# Which side chains suit the SiaC-family phosphoprotein domain from Microscilla? A design-by-design walkthrough

The target is the SiaC family regulatory phosphoprotein domain-containing protein from Microscilla.

Target sequence: MDDLRMKDKEGKSYILFNRHTNLFEIYGEDSEHITAFYQQVKDWLEAYIQVSHKPISVNLQFLQYHSSSYAALLQILQLFNDLYTNKKILIMINWFINCSDMKTMKDVKTIKSKVGVLPLNILKVDKA

Starting minibinder: MSEEEEIEEEIEKEAKILNRMFRRKYMGFVKKNSKPSGGDEEVLENEFKKFRKDIKKFLREKR

Predicted starting complex, target first:
């Protein structure tokens, strides 16, 4: 099966999974359109675990986070939590957040508390 | 050396390898998209020390 490569119609959100590095990337200028990706991610992950149980790294970063994306991002991260807890696949999530964005930080901390024991790091970064 | 000690040494070795692998992928993403803030090296080190413990727990449960 091929790498996962998704881009929204406006070219502002991307999801990439490289099968050789087992790196799952969720990133872009804007998180608003991430809601459209959930079912494809779910279907792709369900197929992938039939052929691989290798560890997965997940990195998330958006220049602009929208609170309207909260539910979709939580659902996507619950997919990874299910893999970690129920399918015994080692997974680490790194979520990169602008140091000055306290509103996003509140949402991300709430999401982290809801995804159970999934290793999820909230990492503060400076944007150029 | 007991079988239990041998198993624990194997888990520790594997956890170290996996932890290093995850750290490389983190550093690759940071270089690609942004730089961490100036104080983040200590935070990063502590997070990956904690993650090594998570990996060891995961490996014990999988056995």
């Amino acid at each position: 099966m091929d790498d996962l490569r998704m881009k929204d119609k406006e070219g502002k959100s991307y999801i990439l999974f490289n099968r050789h590095t087992n790196l799952f990337e969720i990133y872009g200028e804007d998180s608003e359109h991430i809601t459209a990706f959930y079912q494809q991610v779910k279907d792709w992950l369900e197929a992938y675990i039939q052929v691989s149980h290798k560890p997965i790294s997940v990195n998330l970063q958006f220049l602009q986070y929208h609170s309207s994306s909260y539910a979709a991002l939580l659902q996507i991260l619950q997919l990874f939590n299910d893999l970690y807890t129920n399918k015994k696949i080692l997974i680490m999530i790194n979520w990169f957040i602008n140091c000055s964005d306290m509103k996003t930080m509140k949402d991300v901390k709430t999401i982290k508390s809801k995804v159970g024991v999934l290793p999820l790091n909230i990492l503060k970064v400076d944007k150029a | 050396m007991s079988e239990e000690e041998e198993i624990e040494e194997e888990i520790e070795k594997e956890a170290k390898i996996l932890n290093r692998m995850f750290r490389r992928k983190y550093m690759g993403f940071v270089k690609k998209n942004s730089k961490p803030s100036g104080g983040d090296e200590e935070v990063l080190e502590n997070e990956f020390k904690k993650f090594r413990k998570d990996i060891k727990k995961f490996l014990r449960e999988k056995r």

All structures, contacts and binding effects described here are computed from predicted structures; none was measured.

## 1. F29->P

The starting binder was the first reference. F29 sits in its first helix, but the prediction gave no dependable placement on the target, so no contacts can be assigned to the phenylalanine.

F29->P: predicted binding deteriorated versus the reference, which stayed as it was. P29 had no trustworthy placement either, so the contacts explain nothing. Proline is generally a poor fit inside a helix, and that may have contributed.

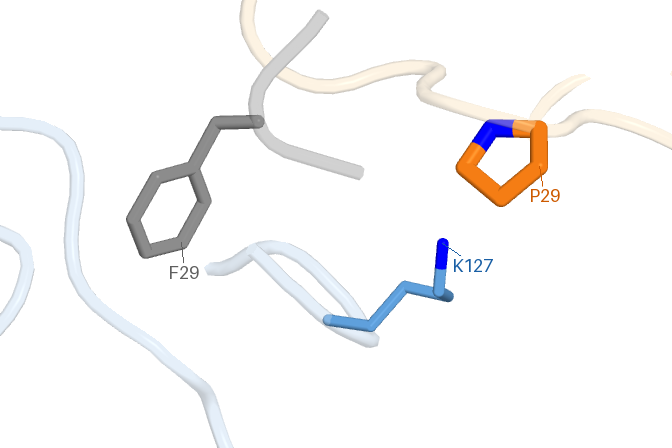
Close-up of F29->P with the old binder laid onto the new pose, old side chain gray, new one orange, and the target's K127 blue. In every panel, a dashed line is a polar contact in that particular model; only those that persist from model to model count as bonds in the text.

## 2. S34->Y

S34 lies in the loop after helix 1. In the same starting reference, it too had no contacts that could be relied on.

S34->Y had no real effect on predicted binding, and the reference was kept. A large aromatic side chain at this loop position did not produce a confident placement, so there is no contact-based reason to offer.

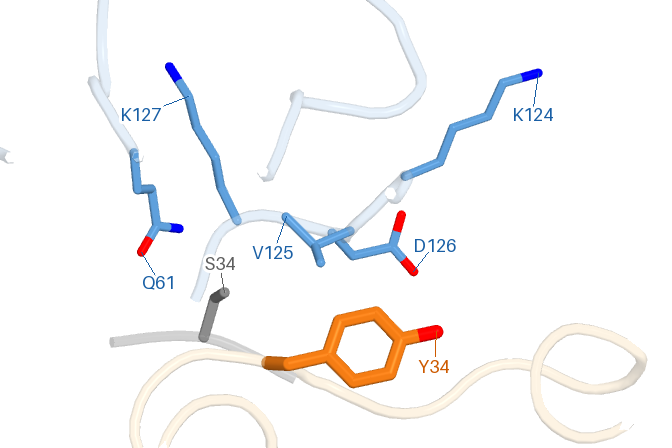
Close-up of S34->Y, with the target's Q61, K124, V125, D126 and K127 drawn.

## 3. K25->H/S34->M

This design changed helix 1 and the loop together, again from the starting binder. Neither K25 nor S34 had an assignable contact beforehand.

The binder with K25->H/S34->M was predicted to outbind the reference by a wide margin, and it became the new reference. The binder now had a confident placement. H25 lay against the target's L23 and S57, hydrogen-bonded to S57, and its backbone hydrogen-bonded to target N59. M34 sat against target Q61, F96 and V125. A plausible reading is that histidine supplied polar contacts while methionine covered greasy surface, but the two arrived together and the credit cannot be divided.

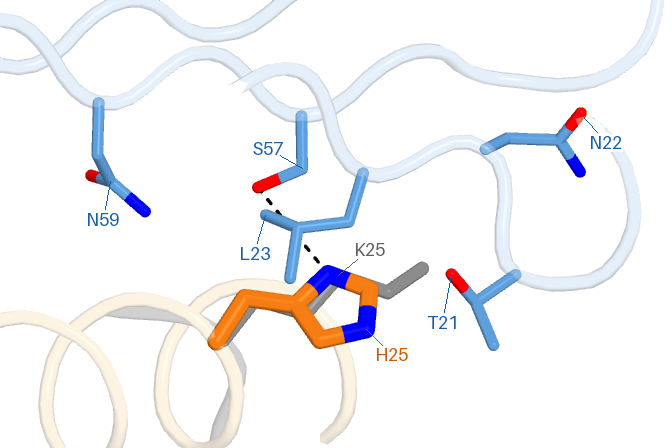
Close-up of K25->H, with the target's T21, N22, L23, S57 and N59 drawn.

## 4. F29->R

With a placement to work from, F29 could be seen touching six target residues: E25, Y27, N59, L60, Q61 and F96. This replacement put a long, positively charged side chain there.

F29->R: predicted binding deteriorated sharply versus the reference, which was retained. R29 formed a salt bridge with target E25 and a hydrogen bond to Q61, but of the old packing it kept only F96. Binder K32 also lost its own salt bridge with E25. The likely reason is that the new polar contacts did not make up for the lost aromatic surface, especially as one salt bridge merely took the place of another.

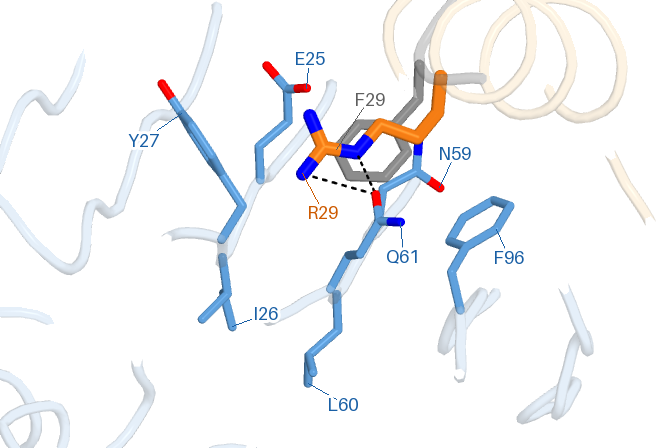
Close-up of F29->R, with the target's E25, I26, Y27, N59, L60, Q61 and F96 drawn.

## 5. K62->S

K62 is near the end of helix 2, where it made only slight contact with the target's K88.

K62->S weakened predicted binding, so the reference did not change. S62 had no lasting contact with the target, and binder F29, far away in sequence, no longer touched target L60. Serine is much shorter than lysine, which fits the lost contact at K88, but such a slight contact hardly accounts for the whole result.

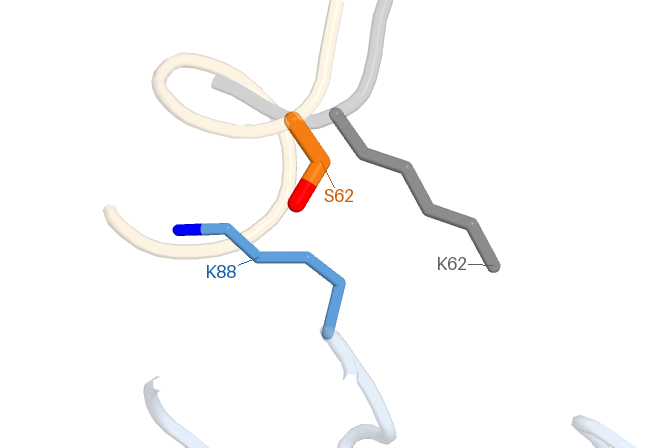
Close-up of K62->S, with the target's K88 drawn.

## 6. F29->Y/D54->V

F29 still had its broad set of contacts in the reference. D54, in helix 2, only grazed the target's Y84. Here the phenylalanine gained a hydroxyl group and the aspartate became a small hydrophobic residue.

The binder with F29->Y/D54->V was predicted to underperform the reference, and it was not carried forward. Y29 hydrogen-bonded to target Q61 but packed only against Q61 and F96. V54 found target P119. Elsewhere, K32 lost its salt bridge with target E25, and N33 lost its contacts with target Y14 and Y27. The narrower footprint at position 29 may have mattered, though this pair alone cannot separate the two replacements.

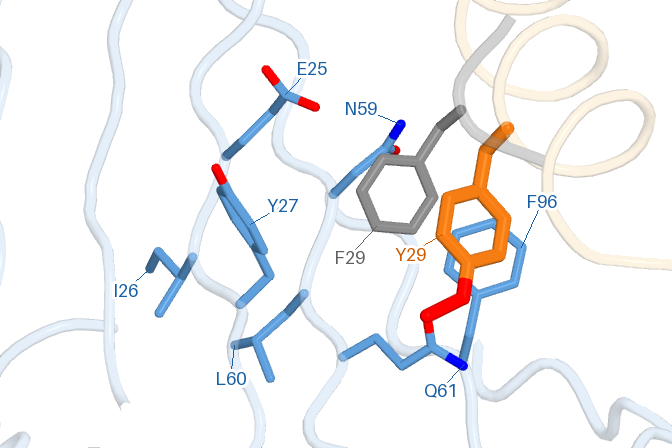
Close-up of F29->Y, with the target's E25, I26, Y27, N59, L60, Q61 and F96 drawn.

## 7. M34->A

In the reference, loop residue M34 covered parts of the target's Q61, F96 and V125. Alanine keeps the nonpolar character but removes most of the side chain.

M34->A: predicted binding held steady versus the reference, which stayed in place. A34 still touched F96 but no longer reached Q61 or V125. Other contacts shifted both ways: binder F22 gained P55 and F51 gained L90, while L18 lost L90, F29 lost L60 and F58 lost Y84. Those gains may have offset the losses, so methionine's full length does not appear essential here.

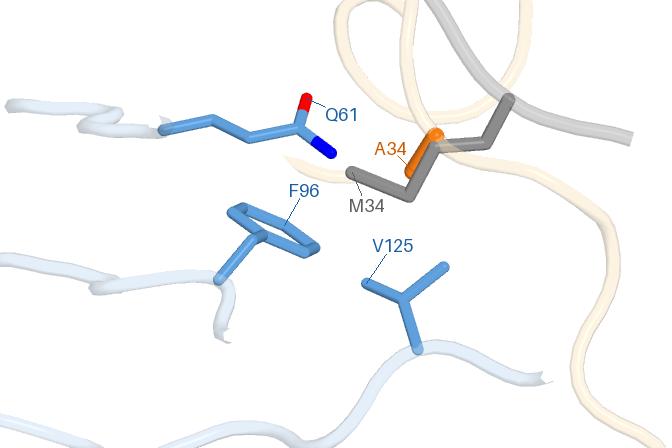
Close-up of M34->A, with the target's Q61, F96 and V125 drawn.

## 8. N33->H

N33, at the end of helix 1, hydrogen-bonded to the target's Y14 and lay against its Y27.

N33->H improved predicted binding, and this design became the reference. H33 kept the hydrogen bond to Y14 and the contact with Y27, and it also packed against Y14. Histidine is both polar and aromatic, so it could plausibly keep the polar contact while offering more surface to the two tyrosines.

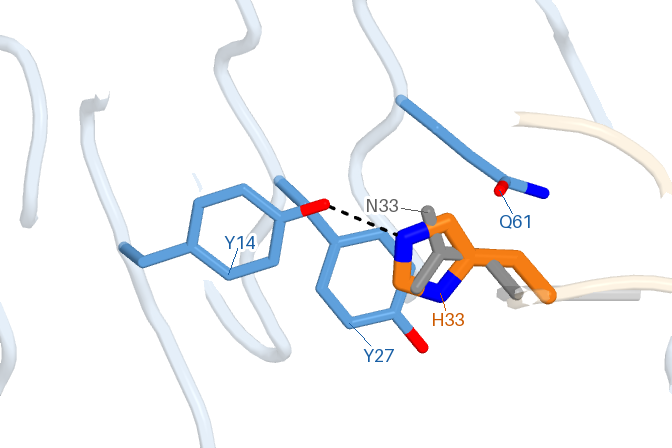
Close-up of N33->H, with the target's Y14, Y27 and Q61 drawn.

## 9. Y26->G

Y26, in helix 1, packed against the target's F96 and L123. Glycine removes the whole side chain.

The binder with Y26->G was predicted to underperform the reference, which was kept. G26 had only faint contact with target N59, N94 and F96. Binder H25 gained a hydrogen bond to the backbone of target T21, but L18 lost L90 and F29 lost Y27. The missing aromatic surface is the likely reason.

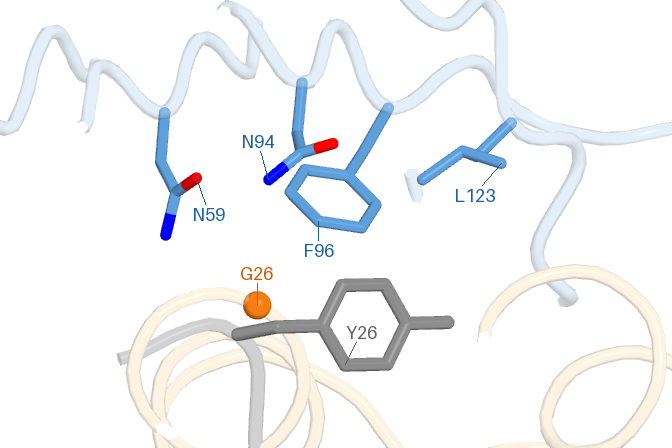
Close-up of Y26->G, with the target's N59, N94, F96 and L123 drawn.

## 10. F51->N

F51 is in helix 2, where it rested against the target's M92. Asparagine is smaller and polar.

F51->N: predicted binding deteriorated versus the reference, which remained unchanged. N51 still touched M92 and added a hydrogen bond to target N121. Binder E47 reached L123 and I55 reached M92, while F29 lost Y27 and L60. The local contacts look respectable, so the best inference is that a polar side chain was a poorer match for this greasy patch than phenylalanine.

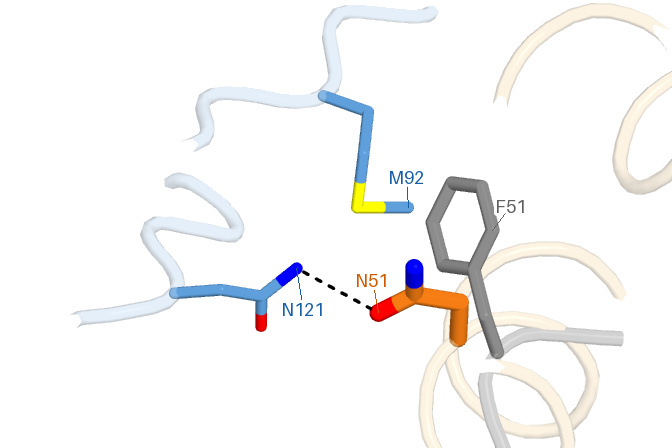
Close-up of F51->N, with the target's M92 and N121 drawn.

## 11. F22->L/M34->E

F22, in helix 1, packed against the target's S57, L90 and M92. M34 covered F96 and V125. One replacement traded an aromatic side chain for a smaller aliphatic one, and the other put a negative charge in the loop.

F22->L/M34->E weakened predicted binding severely, and the reference stood. The confident placement disappeared, so neither L22 nor E34 can be given contacts. A charge facing F96 and V125 seems unfavorable, as does the loss of the ring at 22, but the pair does not show which did the damage.

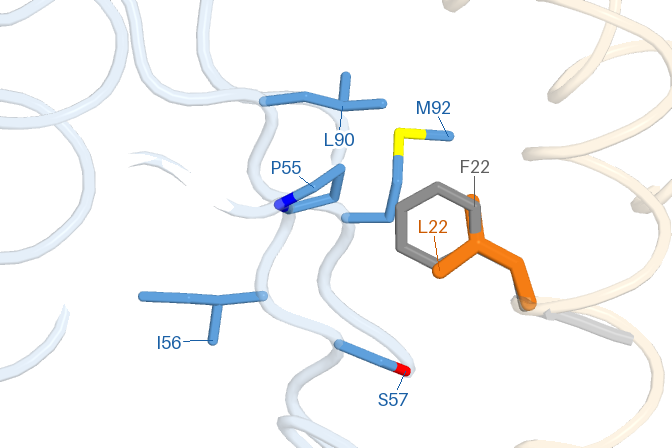
Close-up of F22->L, with the target's P55, I56, S57, L90 and M92 drawn.

## 12. F29->Y

This replacement appeared earlier alongside D54->V. Now it was made alone, in the reference carrying H33. F29 again touched target E25, Y27, N59, L60, Q61 and F96.

The binder with F29->Y was predicted to fall far short of the reference, which was retained. Y29 hydrogen-bonded to Q61 and packed only on Q61 and F96. Binder K32 lost its salt bridge with E25, and H33 lost both its hydrogen bond to and its packing on Y14. Even this small polar addition came with a much narrower set of contacts, which probably explains the drop.

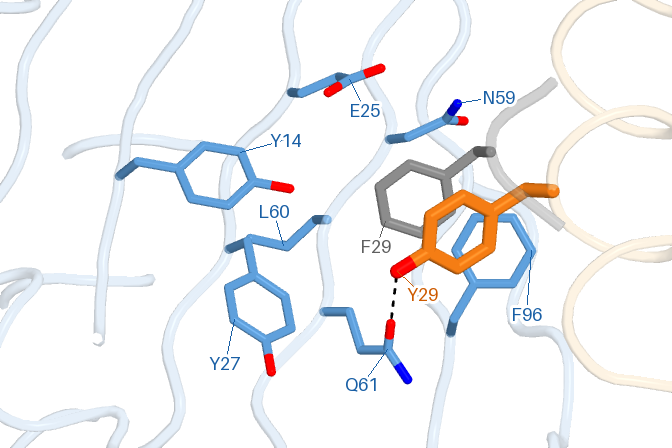
Close-up of F29->Y, with the target's Y14, E25, Y27, N59, L60, Q61 and F96 drawn.

## 13. E47->T

E47, in helix 2, had no lasting contact with the target. Threonine is shorter and uncharged.

E47->T: predicted binding improved over the reference, and this design took its place. T47 came lightly within reach of target M92, N94, N121 and L123, and binder Y26 now packed against N94. Removing a negative charge beside the hydrophobic M92 and L123 is a reasonable, if tentative, explanation.

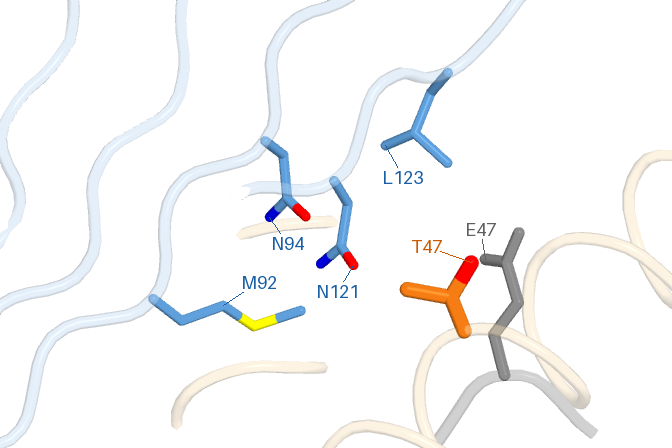
Close-up of E47->T, with the target's M92, N94, N121 and L123 drawn.

## 14. K32->R

K32, in helix 1, formed a salt bridge with the target's E25. Arginine keeps the positive charge.

K32->R improved predicted binding, and the design became the reference. R32 made the same salt bridge with E25, and no other contact changed. The contacts therefore show that the replacement was compatible, not why it did better.

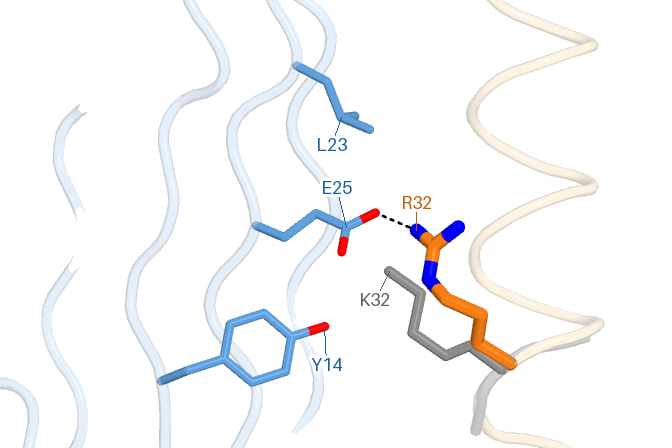
Close-up of K32->R, with the target's Y14, L23 and E25 drawn.

## 15. N46->E

N46 is in helix 2 and had no stable contact with the target.

The binder with N46->E was predicted to match the reference, which was kept. E46 made no stable contact either, in keeping with a position that lies off the interface.

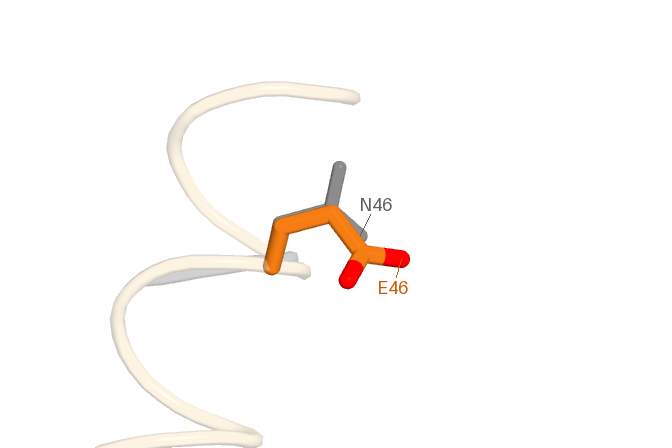
Close-up of N46->E, where no target residue is close enough to be drawn.

## 16. S37->T/D40->N

S37 is in the loop and D40 is early in helix 2. Neither had a lasting contact with the target.

S37->T/D40->N: predicted binding held steady versus the reference, which did not change. T37 and N40 also lacked lasting contacts, so the lack of effect is unsurprising.

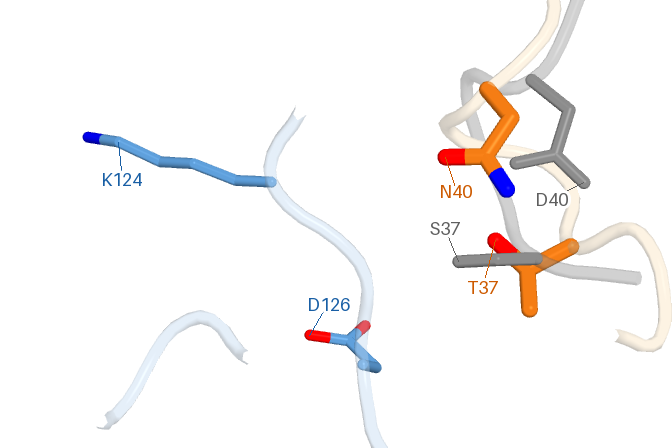
Close-up of S37->T/D40->N, with the target's K124 and D126 drawn.

## 17. F48->A

F48, in helix 2, packed against the target's M92. Alanine removes the ring.

F48->A weakened predicted binding strongly, and the reference stayed. A48 had no stable contact. Binder T47 gained L123, F51 gained N94 and D54 gained M92, but F22 lost P55 and I56, and F51 lost L90. The likely cause is lost hydrophobic surface, which the rearranged neighbors did not replace.

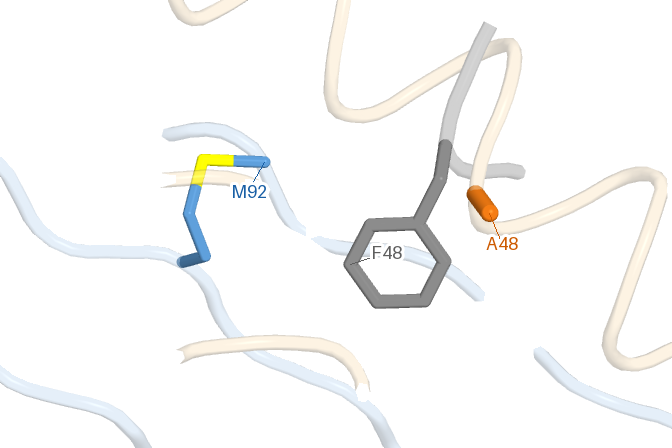
Close-up of F48->A, with the target's M92 drawn.

## 18. L18->E/M34->G

L18, in helix 1, packed against the target's P55 and L90, and M34 against F96 and V125. This design put a charge at the first position and removed the side chain at the second.

The binder with L18->E/M34->G was predicted to underperform the reference, which was kept. E18 held on to L90 but lost P55, and G34 had no stable contact. Binder P36 gained F96 and L123, while H25 exchanged its hydrogen bond to S57 for one to the backbone of T21. Less hydrophobic contact is a fair inference, but the two replacements cannot be separated.

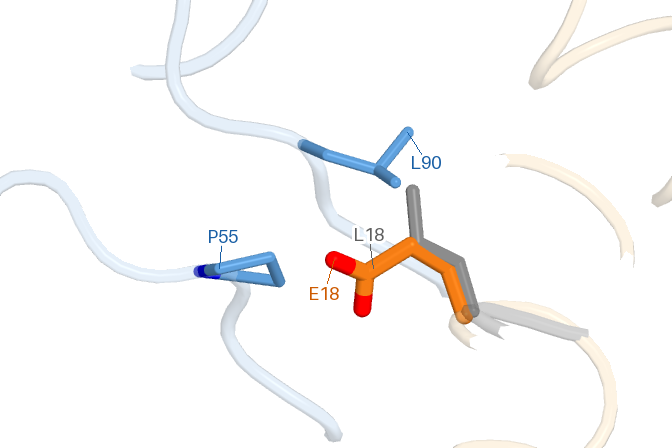
Close-up of L18->E, with the target's P55 and L90 drawn.

## The best design and what this target wants

The best design overall was the one from K32->R. It carries H25, R32, H33, M34 and T47, has a confident predicted placement, and was predicted to bind far better than the starting binder.

Final sequence: MSEEEEIEEEIEKEAKILNRMFRRHYMGFVKRHMKPSGGDEEVLENTFKKFRKDIKKFLREKR

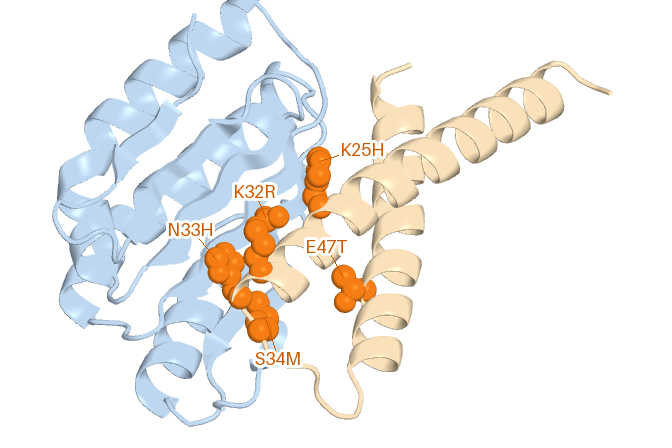
The whole final complex, with the target pale blue, the binder pale orange, and the side chains that differ from the start shown as orange spheres.

The predictions favor a binder that lays two helices over a largely hydrophobic surface on the target. In helix 1, keep phenylalanine at 29: proline, arginine and tyrosine all fared worse, even when hydrogen bonds or a salt bridge were gained. Keep an aromatic side chain at 26, where glycine did worse. In helix 2, phenylalanine is favored at 48 and 51, against target M92 and its neighbors; alanine at 48 and asparagine at 51 both lost ground.

F22 and L18 also cover hydrophobic target surface, but their replacements were tested only alongside changes at 34, so their individual importance is less certain. The loop position itself tolerated alanine in place of methionine, while glutamate and glycine appeared only in losing pairs.

Polar groups are favored where the target offers partners. A positive charge at 32 suits target E25, with arginine preferred over lysine. Histidine at 33 suits Y14 and Y27. Histidine at 25 contacts S57, though its benefit was never separated from that of M34. At 47, uncharged threonine was preferred to glutamate. Lysine at 62 was preferred to serine, for reasons the contacts leave mostly open.

Above all, avoid trading broad hydrophobic contact for a single polar interaction. Expect little from the tested changes at 37, 40 and 46, which lie away from the predicted interface.